Student: What stands out on this target, a leucine-rich repeat protein from Perkinsela sp. CCAP 1560/4, is a phenylalanine exposed on its strands, with charged residues around it. Here are the sequences we start from.
Target: MRIRVERHVQFSNCAIKTKTKQNYFSGSLTLHSLPKALQELLVSVNQFIGSVDLAHLPDGLLILVVAQNQLSGSVDLTRLSPSMEILTLSENMFSGTVDLTRLPQHLSSLHLNKNPFIGETDFSQIPKSMEFLNVARTKLSGTIYGGEANIGVISVSKSHVKYIP
Starting binder: MPFKGKNILFIIKFDVEKTDKEYALYVYKEDGEKVIEFFKPDGEPYNEPFKELRKEANKLSTLELYRESIKILKKIKKELEKQ

Structure prediction before any mutation:
Amino acid sequence: MRIRVERHVQFSNCAIKTKTKQNYFSGSLTLHSLPKALQELLVSVNQFIGSVDLAHLPDGLLILVVAQNQLSGSVDLTRLSPSMEILTLSENMFSGTVDLTRLPQHLSSLHLNKNPFIGETDFSQIPKSMEFLNVARTKLSGTIYGGEANIGVISVSKSHVKYIP
Amino acid sequence: MPFKGKNILFIIKFDVEKTDKEYALYVYKEDGEKVIEFFKPDGEPYNEPFKELRKEANKLSTLELYRESIKILKKIKKELEKQ
């Protein structure tokens, strides 16, 4: 028999920290009340639903990984933590457009793949720190020029994004 | 999937653009040990490129381990795109 906690899952600091067990958590993911000292939030492969607020993350947050949940709605990538190095939203149900023109200057990995993100996207302002950009398996469109983009790894397969070396 | 029910640190997937085939890296903790597993599109393991990193994984922070994994994945993807 499985225990279902669907509607009112509350975060505890222990459940949000890098040491959480996987596959137990469901309900919503509340990101606007995270501890100010938090540097890593790793909650991939759970059953979280609903939208997320990425505009009120702790200033010192380095890593946010929420891959393989059932998260949905749009995201605001223009007010991420200034310290952020890794953002992984992969394999959710996130939709709407994204603005990649105001990413934090230290962001080195951005994974948006396997989400129904859509829209013409400006890739001309990707920070020089970017080592890995994954927009594969989305409905995003736009053009990445390899001679101008400073990105080590780019995945655009099964999107409407064109990569011109 | 060997990562199910484990303490996932990160997952990195990338496509080989010319084939549209997806490779997957899973990094997690099990029994206090950091484990690195890399898979080809058909689900077969492809861990040889991570052999040395696997020996050092427990000495690295999550961020350090992620950075080293990206270096290896860049080389793998570049080589796969040349074929």
């Amino acid at each position: 028999m499985r225990i279902r906690v669907e509607r009112h899952v509350q975060f505890s600091n222990c459940a949000i920290k890098t040491k959480t067990k996987q596959n137990y958590f469901s309900g919503s993911l509340t990101l606007h009340s995270l501890p100010k000292a938090l540097q890593e939030l790793l909650v991939s492969v759970n059953q979280f639903i609903g939208s997320v607020d990425l505009a009120h993350l702790p200033d010192g947050l380095l890593i946010l990984v929420v891959a393989q949940n059932q998260l949905s709605g749009s995201v605001d990538l223009t007010r991420l933590s200034p310290s952020m190095e890794i953002l992984t939203l992969s394999e959710n149900m996130f939709s709407g457009t994204v603005d990649l023109t105001r990413l934090p200057q230290h962001l080195s990995s951005l994974h948006l793949n396997k989400n129904p993100f859509i829209g013409e996207t400006d890739f001309s302002q990707i920070p020089k720190s970017m080592e890995f950009l994954n927009v594969a398996r989305t409905k995003l469109s736009g053009t990445i020029y390899g001679g101008e983009a400073n990105i080590g790894v780019i995945s655009v397969s099964k999107s409407h994004v064109k990569y011109i070396p | 999937m060997p990562f199910k029910g484990k303490n996932i640190l990160f997952i990195i997937k990338f496509d080989v653009e010319k084939t549209d085939k997806e490779y997957a890296l899973y990094v997690y903790k099990e029994d206090g040990e950091k484990v690195i597993e890399f898979f080809k599109p058909d689900g077969e393991p492809y861990n040889e490129p991570f052999k040395e990193l696997r020996k050092e994984a427990n000495k690295l922070s999550t961020l350090e381990l992620y950075r080293e994994s990206i270096k290896i994945l860049k080389k793998i993807k570049k080589e796969l795109e040349k074929q």
Which binder residues meet that phenylalanine?

Tutor: It is the target's F132, and the binder lays I12 and F14 from its first strand and I70 from its second helix against it. Around that greasy centre, the binder's K13 pairs with the target's E91, and its E22 with K114 and R137. Keep in mind that every structure and every binding outcome here is computed with a model's interface score, not measured.

Student: The first mutant carries T62I and Y66H, both on helix 2. T62 only grazes the target's E40, L42 and I63, while Y66 lies on I86 and S109 and hydrogen-bonds to S109 and H111. Is binding better after these mutations, or not?

Tutor: Better, by prediction, so both are carried forward. I62 now packs against L42 and I63, while H66 keeps only I86. The added greasy surface at 62 probably helps, though the pair was never separated.

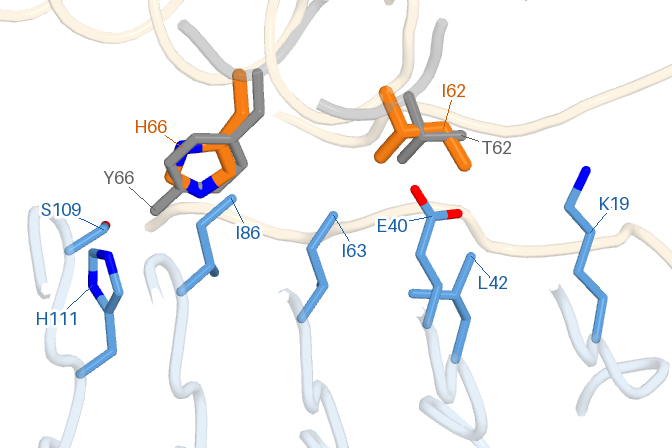
Close-up of T62I and Y66H near the target's L42, I63, I86, S109 and H111, with the old side chains gray, the new ones orange and the target's residues blue. These views use one predicted model apiece and draw its polar contacts as dashes; only those that persist from model to model count as bonds in the text.

Student: Next come F3H, K4R, F14I and K18V. F3 has no lasting contact, K4 brushes the target's Q22, K18 brushes S157, and F14 lightly touches F132, N134 and S155. Were the binder to carry all four, how would it fare against the best design so far?

Tutor: Likely much worse, so none is kept. I14 does rest on H111 and F132, but the whole modelled pose shifts: I8 leaves V45, I12 leaves F132 and K13 leaves E91. Losing those anchors plausibly explains the drop, but not which mutation caused it.

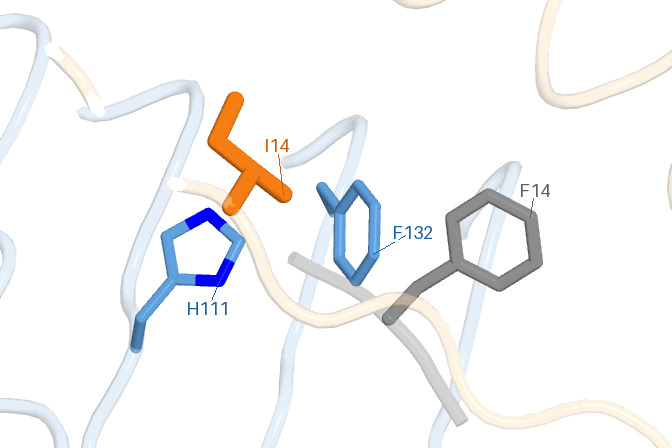
Close-up of F14I beside the target's H111 and F132, with the old binder laid onto the new pose.

Student: Now F3L, K6H, I11L and K74E. F3 is still idle, K6 grazes T20, I11 on strand 1 lightly touches S44, V45, A67, Q68 and T88, and K74 on helix 2 lies against G152 and V153. Does this mutant bind more tightly than the best design so far?

Tutor: No; binding is predicted to be far weaker, and the best design stands. The model finds no pose it trusts, so there are no new contacts to read. E74 does reverse a charge in a region that includes the target's E131, which may hurt, but that is only a guess.

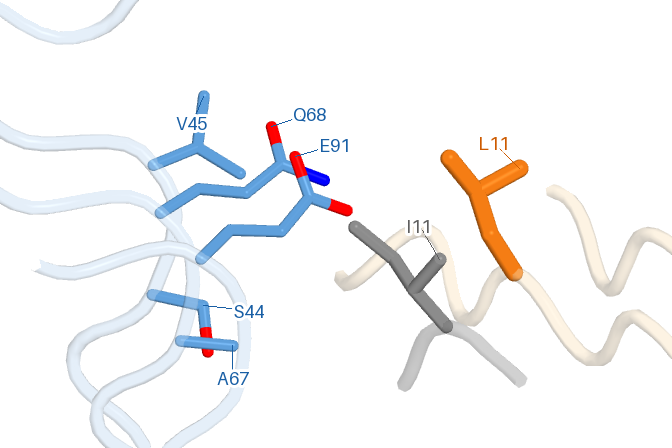
Close-up of I11L near the target's S44, V45, A67, Q68 and E91.

Student: The next mutant has F3Y, I11V, E22D and K77S. I11 has the light contacts I just listed, E22 on strand 2 forms salt bridges with K114 and R137, and K77 on helix 2 packs on V153 and hydrogen-bonds to the backbone of I154. Is binding better, or not?

Tutor: Not. It is predicted to be far worse, and nothing is carried forward. Again no reliable pose emerges. D22 and S77 are both shorter than what they replace, so they may fall short of those partners, but the contacts can't confirm it.

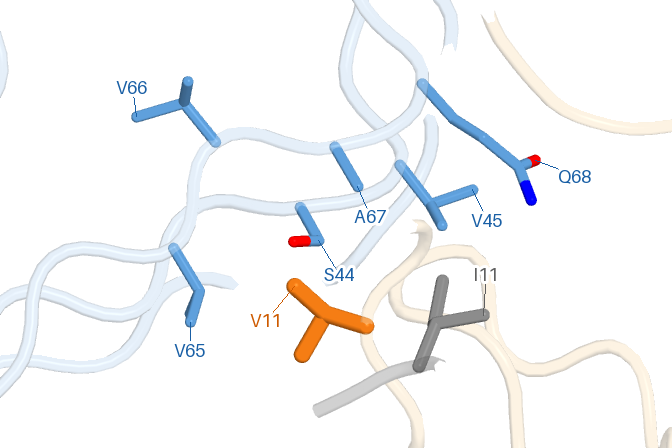
Close-up of I11V near the target's S44, V45, V65, V66, A67 and Q68, laid onto the earlier design's pose.

Student: Then I11M with I70V. I11 makes the same light contacts, and I70 packs on F132. Were the binder to carry both, how would it fare?

Tutor: Likely far worse than the best design so far, which stays. The pose is once more unreliable, so the contacts don't explain the result. Both changes are conservative, which makes the size of the predicted loss surprising.

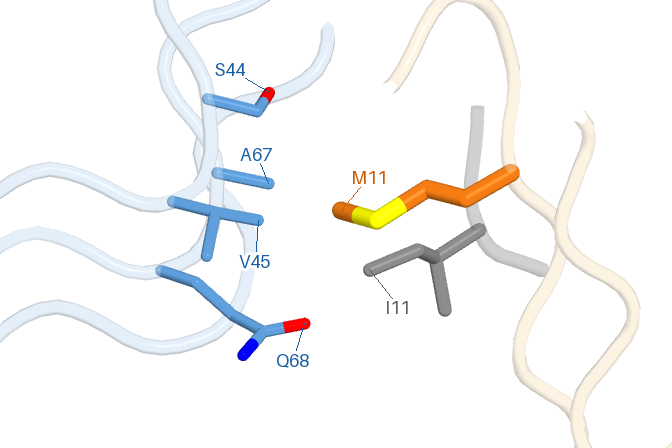
Close-up of I11M near the target's S44, V45, A67 and Q68.

Student: The next mutant combines F3G, K34Y, R67K and L73I. F3 and K34 have no steady contacts, R67 forms a salt bridge with E85, and L73 only grazes F132. Does it bind more tightly than the best design so far?

Tutor: Yes, it is predicted to bind more tightly, and all four mutations are carried forward. K67 keeps the salt bridge, I73 now packs on V153, and Y34 lightly touches R4. I12 also gains H111. The firmer greasy contacts may be the reason, but no single mutation can claim the gain.

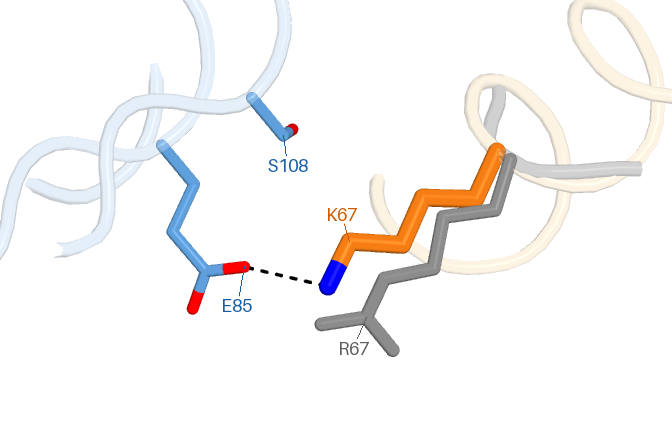
Close-up of R67K near the target's E85 and S108.

Student: On that new best, try K6N, I8L, D15Q and K74M. K6 is idle, I8 packs on V45, and K74 on G152 and V153. D15 on strand 1 forms a salt bridge with R137, a hydrogen bond from its backbone to S155, and a contact with S157. Is binding better, or not?

Tutor: Not; it is predicted to be worse, so the mutations are dropped. L8 and M74 keep their partners, and N6 grazes Q22. Q15 keeps the backbone bond and packs on A136, but being neutral it loses the salt bridge. The binder's D20 picks up salt bridges with R137 and K158, though, so the contacts don't settle the cause.

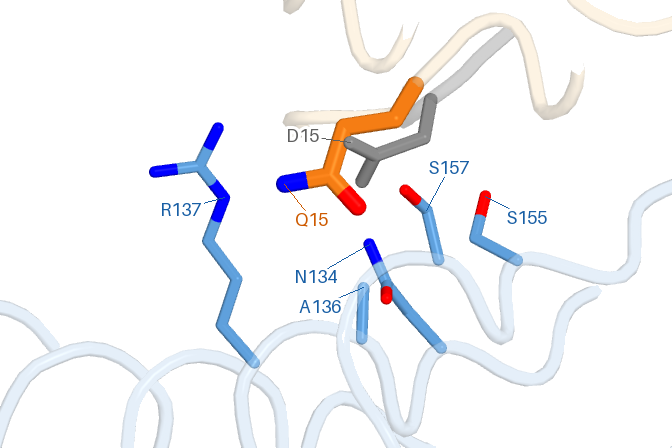
Close-up of D15Q near the target's N134, A136, R137, S155 and S157.

Student: Here are E22K and K74A. E22 pairs with K114 and R137, and K74 lies on G152 and V153. Were the binder to carry both, how would it fare?

Tutor: Likely worse than the best design so far, which remains in place. K22 puts a positive charge beside two others, and repulsion there is a natural explanation. A74 barely reaches G152 and V153, so it may contribute too.

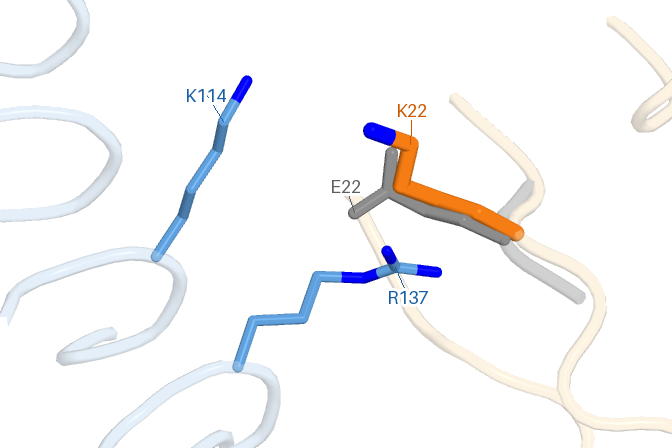
Close-up of E22K near the target's K114 and R137.

Student: Now N7S and F14S. N7, in the loop before strand 1, hydrogen-bonds to the target's R7, and F14 now packs firmly on F132. Does this mutant bind more tightly?

Tutor: No; binding is predicted to be far weaker, and neither mutation is kept. S7 moves to K19, and S14 hydrogen-bonds to S155 but leaves F132. Small, polar serine probably can't replace a greasy aromatic ring there, although N7S changed at the same time.

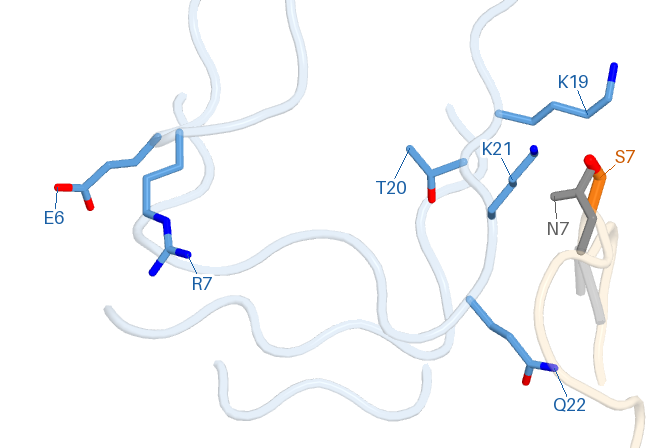
Close-up of N7S near the target's E6, R7, K19, T20, K21 and Q22.

Student: The next mutant has N7F, K13S, F14I and Y26F. N7 bonds to R7, F14 packs on F132, and Y26 grazes Q68. K13 has its salt bridge with E91, sits near the like-charged K114, and bonds through its backbone to N134. Is binding better, or not?

Tutor: Not. It is predicted to be worse, and the best design is unchanged. I14 still covers F132 and F26 still grazes Q68, but F7 has no steady contact. S13 keeps only the backbone bond, so the lost charge pairing with E91 is a likely factor.

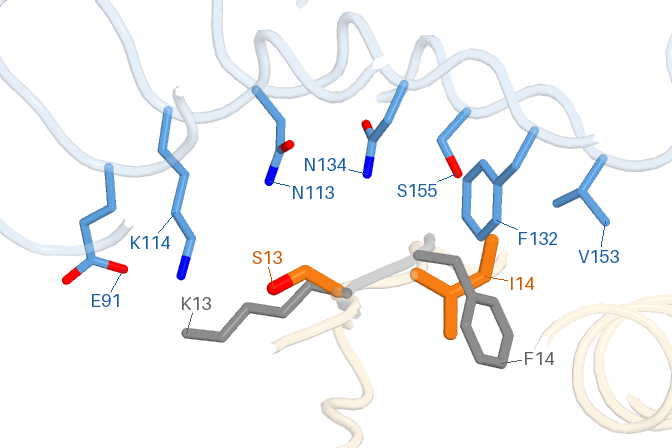
Close-up of K13S and F14I near the target's E91, N113, K114, F132, N134, V153 and S155.

Student: What about I11P and K77E? I11 now packs on Q68, and K77 holds V153 and the backbone of I154. Were the binder to carry both, how would it fare?

Tutor: Likely worse than the best design so far, so both are discarded. P11 shifts to A67, E77 barely touches V153 and I154, and I12 loses H111. Proline has no backbone N–H and often suits strands poorly, which may matter here, but K77E clouds the picture.

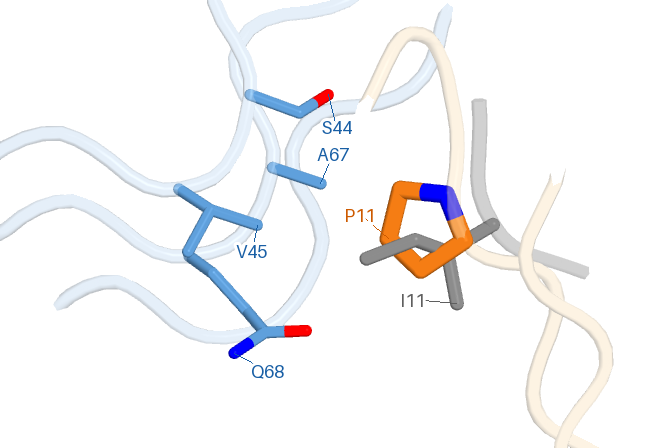
Close-up of I11P near the target's S44, V45, A67 and Q68.

Student: Next, N7E, V16N, E17N and H66Y. N7 bonds to R7, V16 brushes S157, and H66 packs on I86. E17, just after strand 1, packs on S155, V156 and S157 and hydrogen-bonds to S157 and to the backbone of V156. Does this mutant bind more tightly?

Tutor: No; binding is predicted to be weaker, and none of the four is kept. E7 moves to K21 and N16 touches nothing steadily. Y66 regains S109 and H111, yet the mutant still loses. N17 is shorter and keeps fewer contacts, mainly with V156 and the backbone of I154, which may be part of the reason.

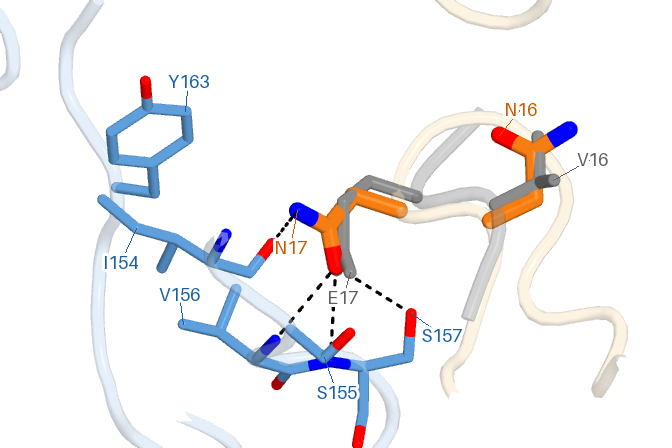
Close-up of V16N and E17N near the target's I154, S155, V156, S157 and Y163.

Student: Now G5I, N7P, I12K and E17K. G5 is idle, N7 bonds to R7, I12 packs on H111 and F132, and E17 has the contacts just described. Is binding better, or not?

Tutor: Not; it is predicted to be far worse, and the best design stays. I5 finds K21 and Y24, and P7 finds I16 and K17. K12 still touches F132 and hydrogen-bonds to S109 and H111, but K17 loses its contacts altogether. A charged lysine in a greasy spot is probably costly, as is losing E17.

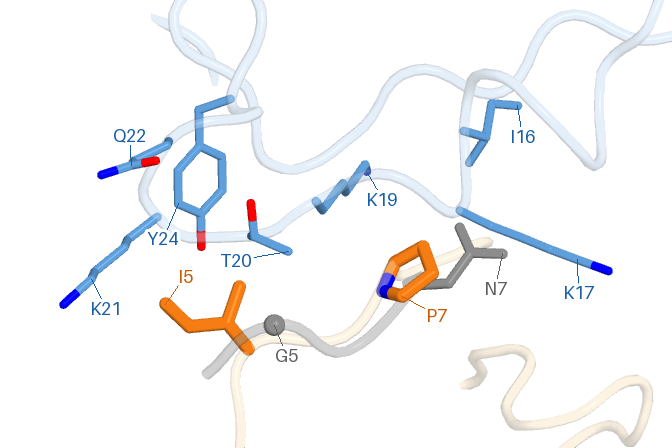
Close-up of G5I and N7P near the target's I16, K17, K19, T20, K21, Q22 and Y24.

Student: Consider F10M and L63M. F10 on strand 1 packs on L42, and L63 on helix 2 packs on I63, E85 and I86. Were the binder to carry both, how would it fare?

Tutor: Likely on par with the best design so far, so the mutations aren't adopted. M63 keeps all three partners, while M10 only grazes L42. Methionine is also greasy, which may be why so little changes.

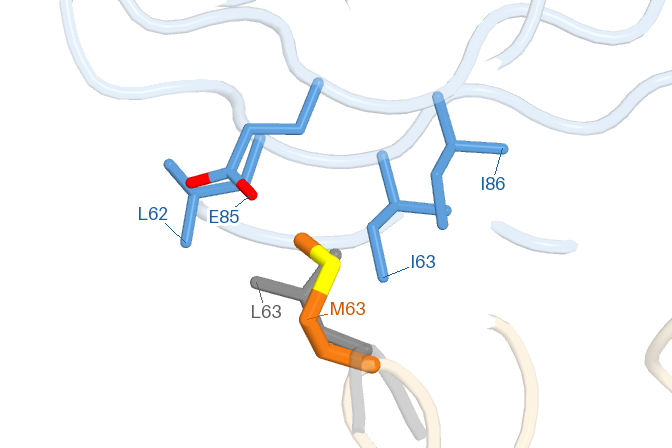
Close-up of L63M near the target's L62, I63, E85 and I86.

Student: Then I12V and K13E. I12 packs on H111 and F132, and K13 pairs with E91 beside K114. Does this mutant bind more tightly?

Tutor: No; binding is predicted to be weaker, and the best design holds. V12 is smaller and keeps F132 but not H111. E13 gains a salt bridge with K114 and a hydrogen bond to N113, but now faces the like-charged E91, and that repulsion may outweigh the gains.

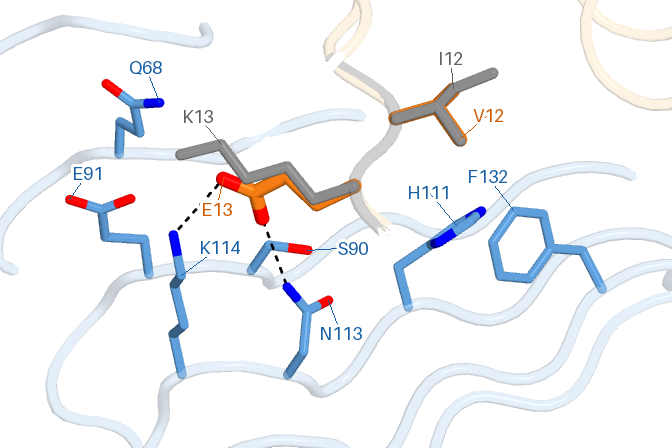
Close-up of I12V and K13E near the target's Q68, S90, E91, H111, N113, K114 and F132.

Student: And D15T, F39Y, I76V and K77N? F39 and I76 touch nothing steadily, D15 pairs with R137, and K77 holds V153 and the backbone of I154. Is binding better, or not?

Tutor: Not better; it is predicted to be essentially unchanged, so the best design stays. T15 keeps the backbone bond to S155 and the contact with S157 but loses the salt bridge, and N77 only grazes V153. The contacts don't show why those losses cost so little.

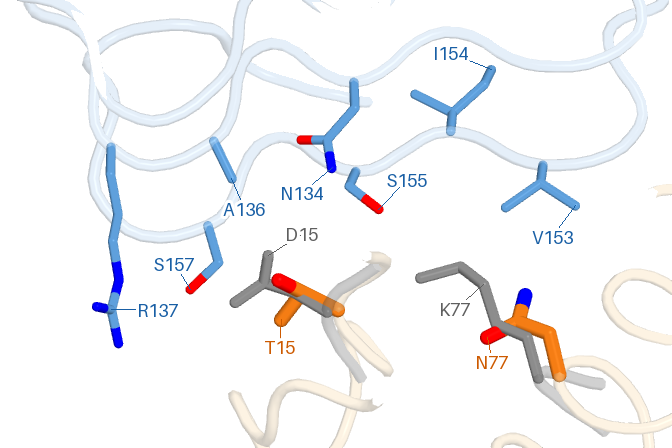
Close-up of D15T and K77N near the target's N134, A136, R137, V153, I154, S155 and S157.

Student: So which design is best overall?

Tutor: The one carrying T62I, Y66H, F3G, K34Y, R67K and L73I, predicted to bind far better than the start.
Best design: MPGKGKNILFIIKFDVEKTDKEYALYVYKEDGEYVIEFFKPDGEPYNEPFKELRKEANKLSILELHKESIKIIKKIKKELEKQ

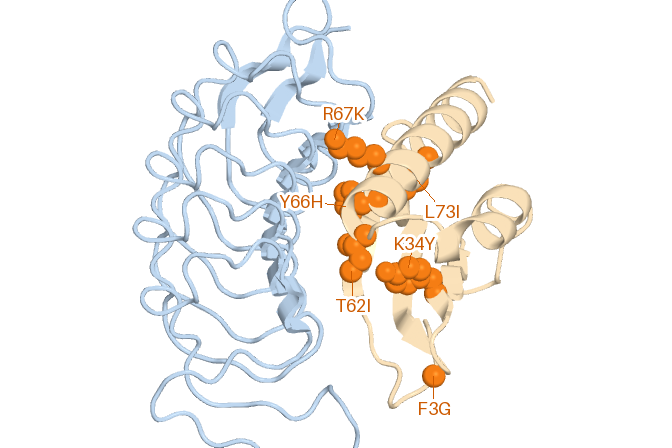
The whole final complex, with the target pale blue, the binder pale orange and the side chains that differ from the start shown as orange spheres.

Student: What does this target want from a binder, then?

Tutor: The predictions favor a greasy core: I12, F14 and I70 over F132, with I62 and L63 covering L42, I63 and I86, and I73 on V153. Avoid serine at 14 and lysine at 12. Methionine looks tolerable at 10 and 63. I11 is best left alone, since every mutant that changed it was predicted to do worse, always with other mutations present.

Around that core, match the charges: a positive side chain at 13 for E91, a negative one at 22 for K114 and R137, and a positive one at 67 for E85, where K or R can pair. Keep E17, whose side chain reaches V156 and S157, and N7, which bonds to R7. K74 also seems worth keeping. Positions 15 and 77 are less clear, because D15T and K77N together cost nothing, while other changes there came in losing mutants. Since mutations nearly always came in groups, treat these as leanings to test one at a time.